Client: The target is an anti-sigma factor antagonist from Nonomuraea: MPRLRLAHQQLPGVTVIAVIGEMDAANRAQLEAYIAEVQPAPPGRLVFDLSEVPFMDSSGLHVLLTCATNCLKDGGAVHLAAVQRMPARLFELTGVMVHVPVHDTVESAITAALAS

The starting binder is a nanobody: QVQLVESGGGLVQPGGSLRLSCVASGFTFSSSDGGIGGWFRQAPGKEREGLSLIIDGSDAFTSYSDSVKGRFTISRDNAKNTVYLQMNSLKPEDTAVYYCVAVDDIRGEYADYWGQGTQVTVSS

A model of the two together, with the target as the first chain:
């Protein structure tokens, strides 16, 4: 993937952000700016669709966890969905799942976000 | 050659405190290397449990499992290339071997490094 691409869908009660490409230090600022642009007023429920993210480094992880922490402080939540093999290995090695919910599908992440 | 060395474990009474240290050589915890530091523990007969992680920078991100949130604090001293775990209000259920972990993620592959572990025993 030559460049990170971002899209979103505003649903009743939840915002879904689709990330396409590798998440790393080179595109961290682009991702942060996009989240800030599309994030609803608190409390916000966000689902990150990671189905098109083949790789993630510590910068990418930092953005997601910071977003999750901030949303939680404001009474919202972040859910991660459809994680590919390499980012899933990063999550396993760091224990990320104790910090933020991870779902096999975007649909189940949306369902979980709306039930909270 | 990457090496992580934990220290600071020992025997402590319930309600007590300990500070664990993890000194790295051959690996740098700073954000410029893309490194992640963390702590895990394993109690006898239990699976290994992730406790805390610290990610990059002068404005480092920290996070905690529900089991230790509010009692444990992870921190880093970049000048000493050391990650710490301050453990307060210790309980007998905190008895475990504590492991420092480092993850290097710069080259499209993950390399994980683990310390030898340090025993923490919380007992009267």
């Amino acid at each position: 993937m030559p460049r990170l691409r971002l899209a979103h869908q505003q649903l009743p009660g939840v915002t879904v952000i689709a990330v396409i490409g590798e998440m790393d230090a080179a595109n961290r600022a682009q991702l942060e700016a996009y989240i800030a642009e599309v994030q609803p007023a608190p409390p916000g429920r966000l689902v990150f669709d990671l189905s098109e993210v083949p790789f993630m480094d510590s910068s990418g992880l930092h953005v997601l966890l910071t977003c999750a922490t901030n949303c939680l402080k404001d009474g919202g939540a972040v859910h991660l969905a459809a994680v590919q093999r390499m980012p899933a290995r990063l999550f396993e090695l760091t224990g990320v799942m104790v910090h933020v919910p991870v779902h096999d599908t975007v649909e189940s992440a949306i369902t979980a976000a709306l039930a909270s | 050659q990457v090496q992580l060395v934990e220290s600071g474990g020992g025997l402590v009474q319930p309600g007590g405190s300990l500070r664990l240290s993890c000194v790295a050589s051959g690996f740098t915890f700073s954000s410029s290397d893309g490194g992640i530091g963390g702590w895990f523990r394993q109690a006898p007969g239990k699976e290994r449990e992730g406790l805390s992680l610290i990610i990059d920078g002068s404005d480092a991100f920290t996070s905690y499992s529900d089991s230790v949130k509010g009692r444990f604090t992870i921190s880093r001293d970049n000048a000493k290339n050391t990650v710490y775990l301050q453990m307060n209000s210790l309980k007998p259920e905190d008895t475990a071997v504590y492991y420092c972990v480092a993850v290097d993620d710069i080259r499209g592959e993950y390399a994980d490094y683990w310390g030898q572990g340090t025993q923490v025993t919380v007992s009267s």

Where does it sit?

Consultant: On a largely helical surface. Numbering sequentially along each chain, without an antibody scheme, CDR1 meets target Ser58, CDR2 covers the helix bearing His62 and Leu65, and CDR3 reaches Phe55, Met86 and Leu93. The nanobody's framework lies against target residues from Leu93 to His99. All structures and outcomes here are computed, not measured, and real binding may differ.

Client: Does the binder mutation p.Gly108Lys improve binding, or is it a liability?

Consultant: It improves predicted binding and becomes the running best. The CDR3 glycine only grazes target Phe55 and Met86. Lysine rests against Phe55 and forms a salt bridge with target Glu22, so both its hydrocarbon stem and its positive tip probably contribute.

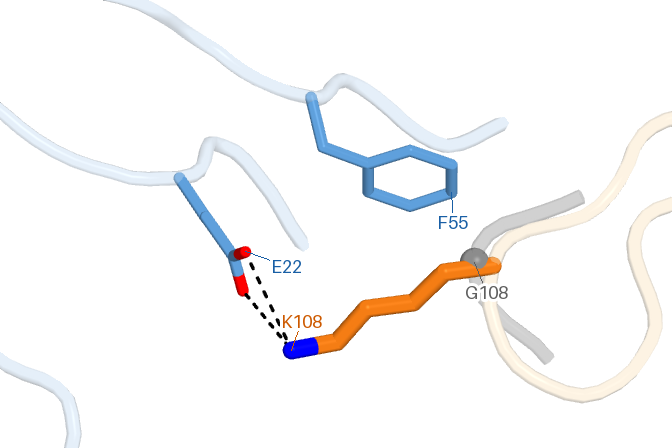
The p.Gly108Lys site, with the old residue gray, the new one orange, and target Glu22 and Phe55 blue. In every panel, a dashed line is a polar contact in that particular model; the text goes by what most predictions agree on, which may be fewer bonds.

Client: Building on that, does p.Gly34Pro/p.Leu53Thr/p.Asp59Lys help or hurt?

Consultant: It's predicted to hurt badly. In CDR2, Leu53 contacts target Leu65, Thr94 and His99, whereas threonine only hydrogen-bonds to Thr94's backbone. Two framework hydrogen bonds to His99 also disappear. Binder Pro34 keeps a backbone bond to target Ser58, and Lys59 adds one to target His62, making position 53 the likeliest culprit.

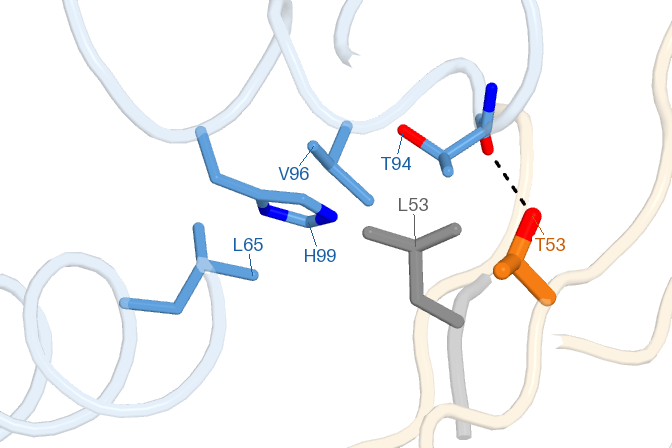
The p.Leu53Thr site with target Leu65, Thr94 and His99.

Client: Can you tell me whether p.Ile36Phe/p.Asp105Val/p.Lys108His/p.Tyr110Leu improves or worsens binding?

Consultant: Worsens it greatly, in the model. His108 trades the salt bridge to target Glu22 for a hydrogen bond, and Leu110 loses target Phe55 and the bond to Met56's backbone. Binder Phe36 and Val105 add contact with target Leu61 and Asp57 respectively, apparently too little to compensate.

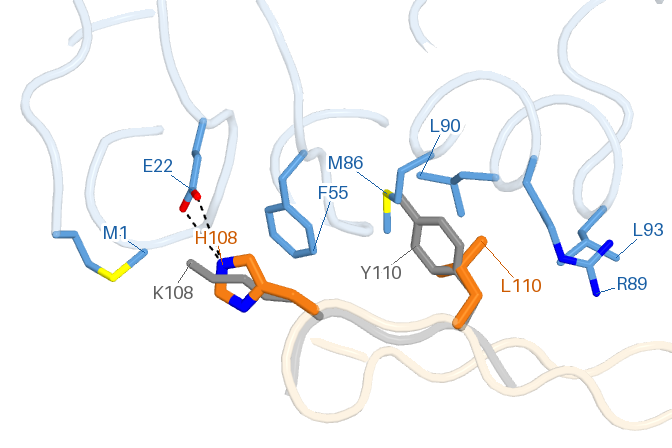
The p.Lys108His/p.Tyr110Leu sites with target Glu22, Phe55 and Met86.

Client: Is p.Ile55Ala/p.Asp59Glu an improvement or a liability?

Consultant: A predicted liability. Binder Ile55 spans target Ser58, Leu61 and His62, while alanine reaches only His62. That lost packing probably outweighs the backbone hydrogen bond binder Glu59 gains to His62.

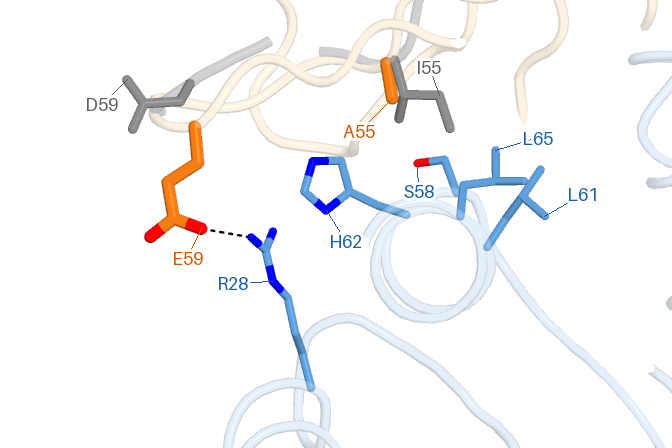
The p.Ile55Ala/p.Asp59Glu sites with target Ser58, Leu61 and His62.

Client: Does p.Asp56Thr/p.Phe61Asn/p.Asp105Val help or hurt?

Consultant: It's expected to hurt severely. The binder can't be placed reliably, so its new contacts are unknown. In the running best, Asp56 skims target His62, Asp105 meets target Phe55, and Phe61 covers target His62, Leu65, Thr66 and Thr69. Replacing that ring with a polar amide may be costly.

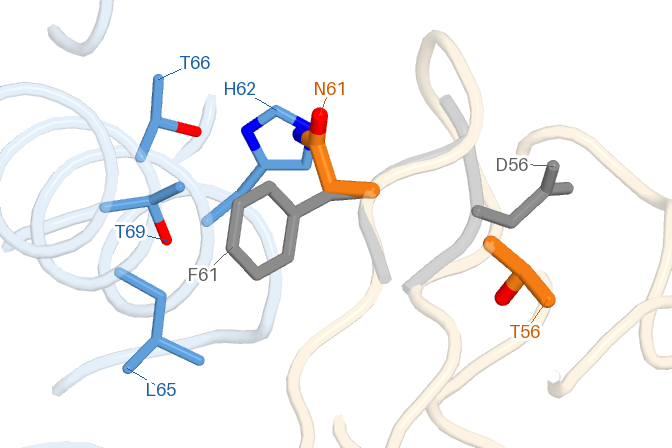
The p.Asp56Thr/p.Phe61Asn sites, overlaid on the earlier pose, with target His62 and Leu65.

Client: Can you tell me whether p.Asp59Glu/p.Phe61Met/p.Tyr110Phe/p.Asp112Glu improves or worsens binding?

Consultant: Worsens it, by prediction. Phe110 retains tyrosine's packing but lacks the hydroxyl, and the bond to target Met56 goes. Glu112 loses the salt bridge to target Arg89, and Met61 no longer reaches target Thr69. Glu59 again bonds to target His62, but no single mutation can be blamed.

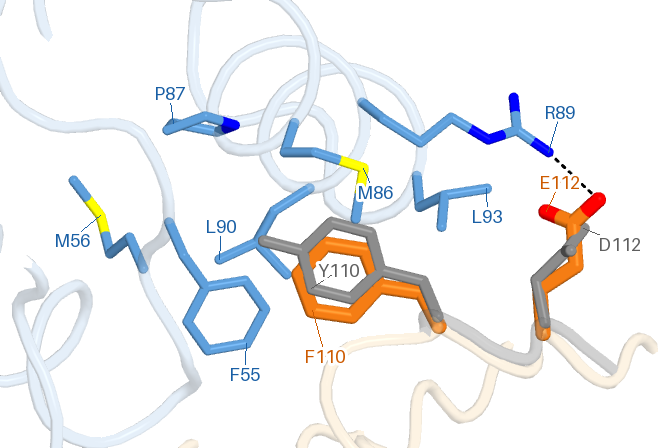
The p.Tyr110Phe/p.Asp112Glu sites with target Met56, Arg89 and Leu93.

Client: Does p.Val101Trp/p.Asp112Ile improve binding, or is it a liability?

Consultant: It's a large liability in the model. In CDR3, Ile112 gives up aspartate's contacts with target Arg89 and Leu93. Tryptophan presses on target Thr94 where valine merely brushes Leu93. Its bulk may shift the binder, since other contacts with target Thr94 and His99 vanish.

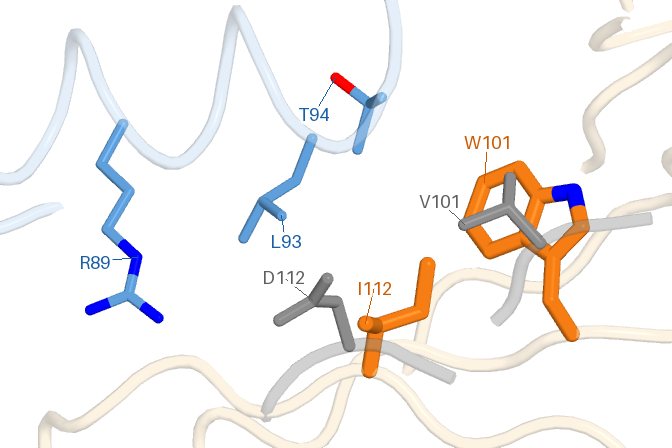
The p.Val101Trp/p.Asp112Ile sites with target Arg89, Leu93 and Thr94.

Client: Does p.Gly35Leu/p.Phe61Ile help or hurt?

Consultant: It's predicted to help, and both mutations join Lys108 in the running best. Ile61 keeps a hydrophobic side chain on target His62, Leu65 and Thr66, dropping Thr69. CDR1 position 35 has no lasting target contact either way. Binder Tyr110 gains target Leu93 and a bond to Met86's backbone, so the benefit may be indirect.

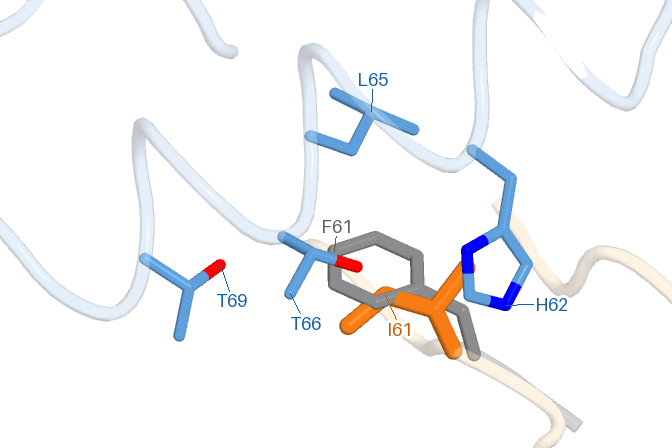
The p.Phe61Ile site with target His62, Leu65, Thr66 and Thr69.

Client: Can you tell me whether p.Thr28Ser/p.Gly57Thr/p.Ser58Gly/p.Ala111Tyr improves or worsens binding?

Consultant: Improves it, as modelled, so all four carry forward. Unlike glycine, Thr57 in CDR2 hydrogen-bonds to target Arg28 and leans on His62. The other three positions make no consistent contact before or after. Thr57 is the plausible contributor, though this variant doesn't isolate it.

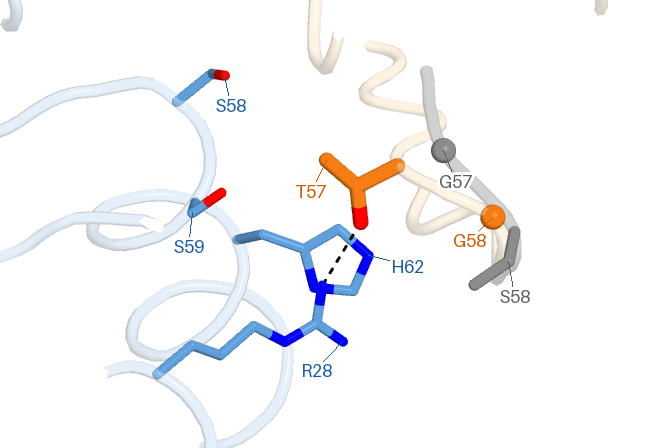
The binder's p.Gly57Thr/p.Ser58Gly sites with target Arg28 and His62.

Client: Is p.Asp33Pro/p.Gly37Leu/p.Ala60Ile an improvement or a liability?

Consultant: A predicted improvement, and the new running best. The contacts don't explain it. Pro33 loses aspartate's faint touch on target Ser58, position 37 stays off the target, and Ile60 grazes target His62 just as alanine does.

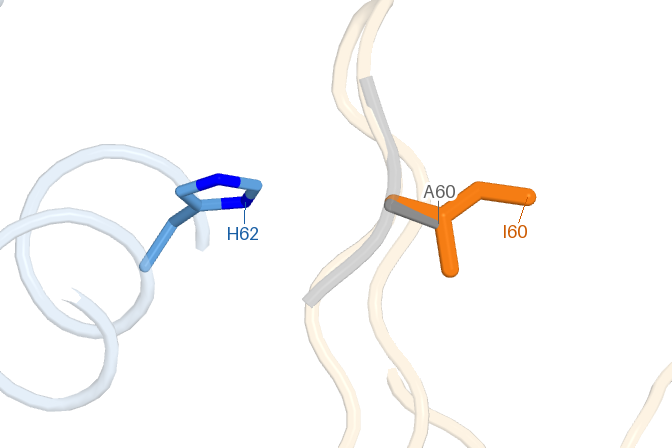
The p.Ala60Ile site with target His62.

Client: Does p.Asp105Asn help or hurt?

Consultant: Neither; predicted binding is about the same, so Asp105 stays. Asparagine removes a negative charge near target Asp57 but loosens the contact with Phe55, and those effects may cancel.

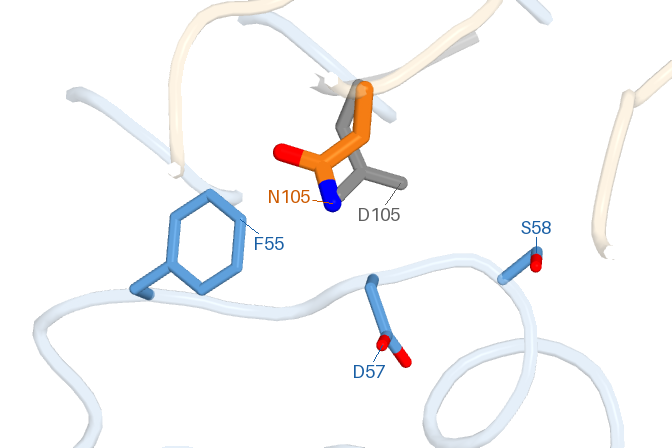
The p.Asp105Asn site with target Phe55 and Asp57.

Client: Can you tell me whether p.Gly34Gln/p.Ile60Tyr/p.Ile61Tyr/p.Glu109Tyr improves or worsens binding?

Consultant: It's expected to worsen it. Gln34 adds a hydrogen bond to target Ser58, and Tyr61 adds bonds to target Thr69 and Leu65's backbone. Neither Tyr60 nor Tyr109 holds a contact, and binder Leu53 swaps target His99 for Leu65. The contacts offer no clear cause, but extra hydrogen bonds evidently guarantee nothing.

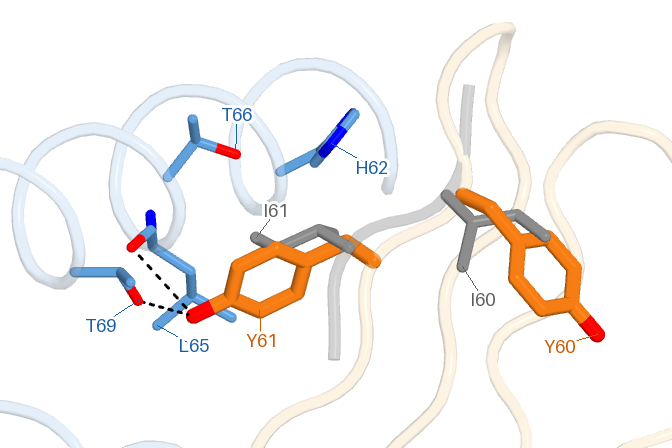
The p.Ile60Tyr/p.Ile61Tyr sites with target His62, Leu65 and Thr69.

Client: Does p.Ile61Ser/p.Asp105Phe/p.Lys108Leu/p.Tyr110Leu improve binding, or is it a liability?

Consultant: It's a severe predicted liability, and no trustworthy arrangement of the complex emerges. The variant removes the isoleucine on target Leu65, the charge paired with target Glu22, and the tyrosine bonded to target Met56, while adding bulk beside Phe55. Any of these could matter.

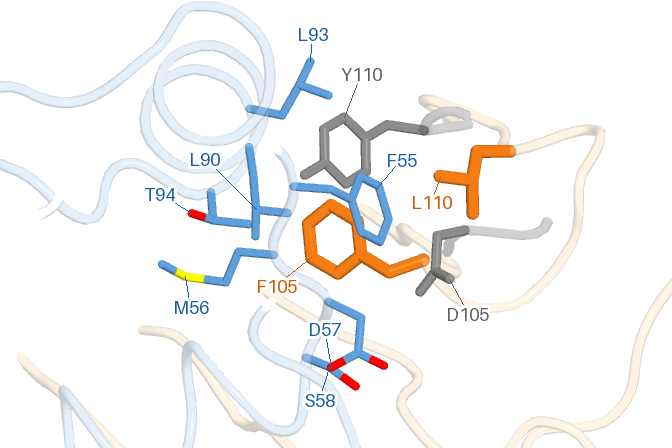
The p.Asp105Phe/p.Tyr110Leu sites, overlaid on the earlier pose, with target Phe55, Met56 and Asp57.

Client: Does p.Thr57Val/p.Ile60Arg/p.Ile61Phe/p.Asp105Thr help or hurt?

Consultant: Neither, in the model, and the running best stands. Val57 holds target Arg28 through a backbone bond, Arg60 still only skims target His62, and Phe61 covers the same residues as isoleucine. Thr105 keeps target Phe55 without aspartate's charge. Largely preserved contacts probably explain the tie.

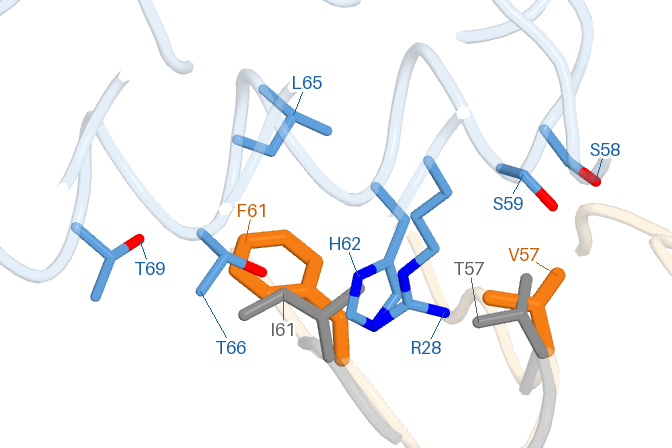
The p.Thr57Val/p.Ile61Phe sites with target Arg28, His62 and Leu65.

Client: Can you tell me whether p.Ile55Lys/p.Thr57Ser/p.Ile60Phe/p.Glu109Asp improves or worsens binding?

Consultant: Worsens it sharply, by prediction, leaving the binder's placement uncertain. Lysine puts a charge where Ile55 nestles against target Leu61 and His62, which is probably costly. Ser57 might also weaken threonine's packing on target His62, while binder positions 60 and 109 have little contact to lose.

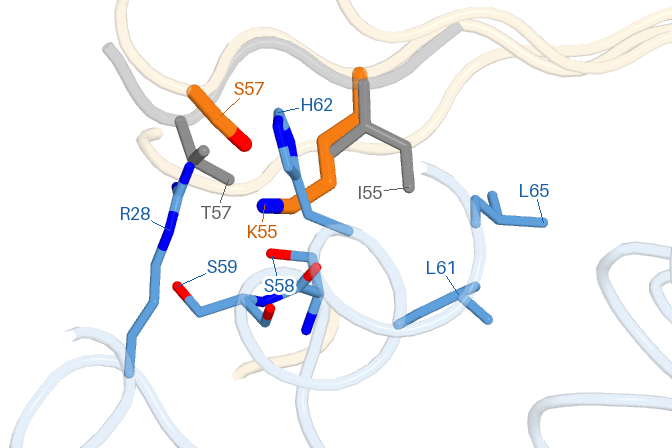
The p.Ile55Lys/p.Thr57Ser sites, overlaid on the earlier pose, with target Arg28, Leu61 and His62.

Client: Is p.Thr57Val/p.Ile61Tyr an improvement or a liability?

Consultant: Neither; it's computed to be neutral and isn't kept. Val57 retains target Arg28 and His62 and adds Ser58. Tyr61 preserves isoleucine's packing and again bonds to target Leu65 and Thr69. Those bonds may merely replace ones to water.

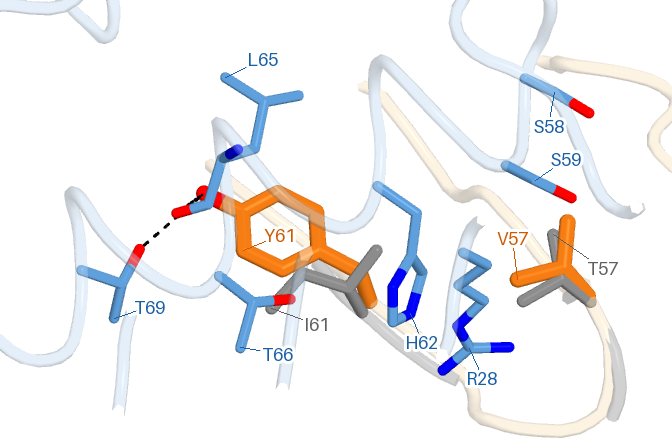
The p.Thr57Val/p.Ile61Tyr sites with target Arg28, Leu65 and Thr69.

Client: Which design is best overall?

Consultant: The one combining p.Gly108Lys, p.Gly35Leu/p.Phe61Ile, p.Thr28Ser/p.Gly57Thr/p.Ser58Gly/p.Ala111Tyr and p.Asp33Pro/p.Gly37Leu/p.Ala60Ile. It is predicted to bind far better than the start, with a confidently modelled interface.

Its sequence is: QVQLVESGGGLVQPGGSLRLSCVASGFSFSSSPGLILGWFRQAPGKEREGLSLIIDTGDIITSYSDSVKGRFTISRDNAKNTVYLQMNSLKPEDTAVYYCVAVDDIRKEYYDYWGQGTQVTVSS

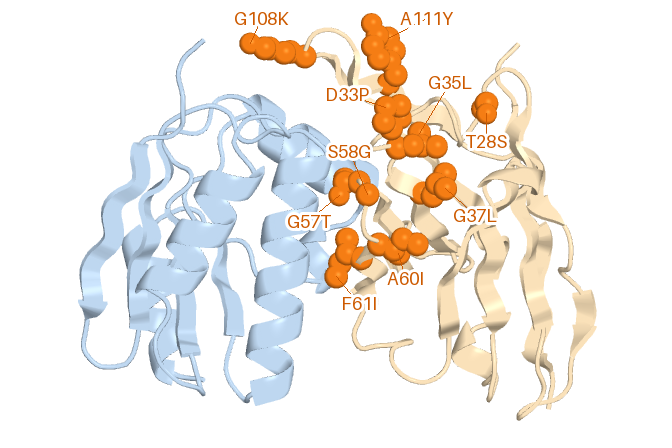
The whole final complex, with the target pale blue, the binder pale orange, and side chains that differ from the start as orange spheres.

Client: So what does this target want from a binder?

Consultant: In CDR3, the predictions favor a long, positive side chain at 108 for target Glu22 and Phe55, the only gain traced to a single mutation. They also favor tyrosine at 110, lying among target Phe55, Met86, Arg89 and Leu90 and bonding to Met56's backbone.

In CDR2, they favor hydrophobic Leu53 and Ile55, threonine or valine at 57 near target Arg28, and isoleucine or an aromatic ring at 61 against the target helix. The best design also pairs Asp59 with target Arg28, holds target Ser58 through Gly34 and Ile36, and covers target Leu93 with Phe40, Val103 and Asp112. Its framework Ser63 and Tyr64 hydrogen-bond to target His99.

The predictions argue against shrinking or charging binder position 55, small polar residues at 53 or 61, bulk at 101, hydrophobic residues at 105, and replacing Lys108, Tyr110 or Asp112. Each warning comes from variants with several mutations, so the individual blame remains an inference.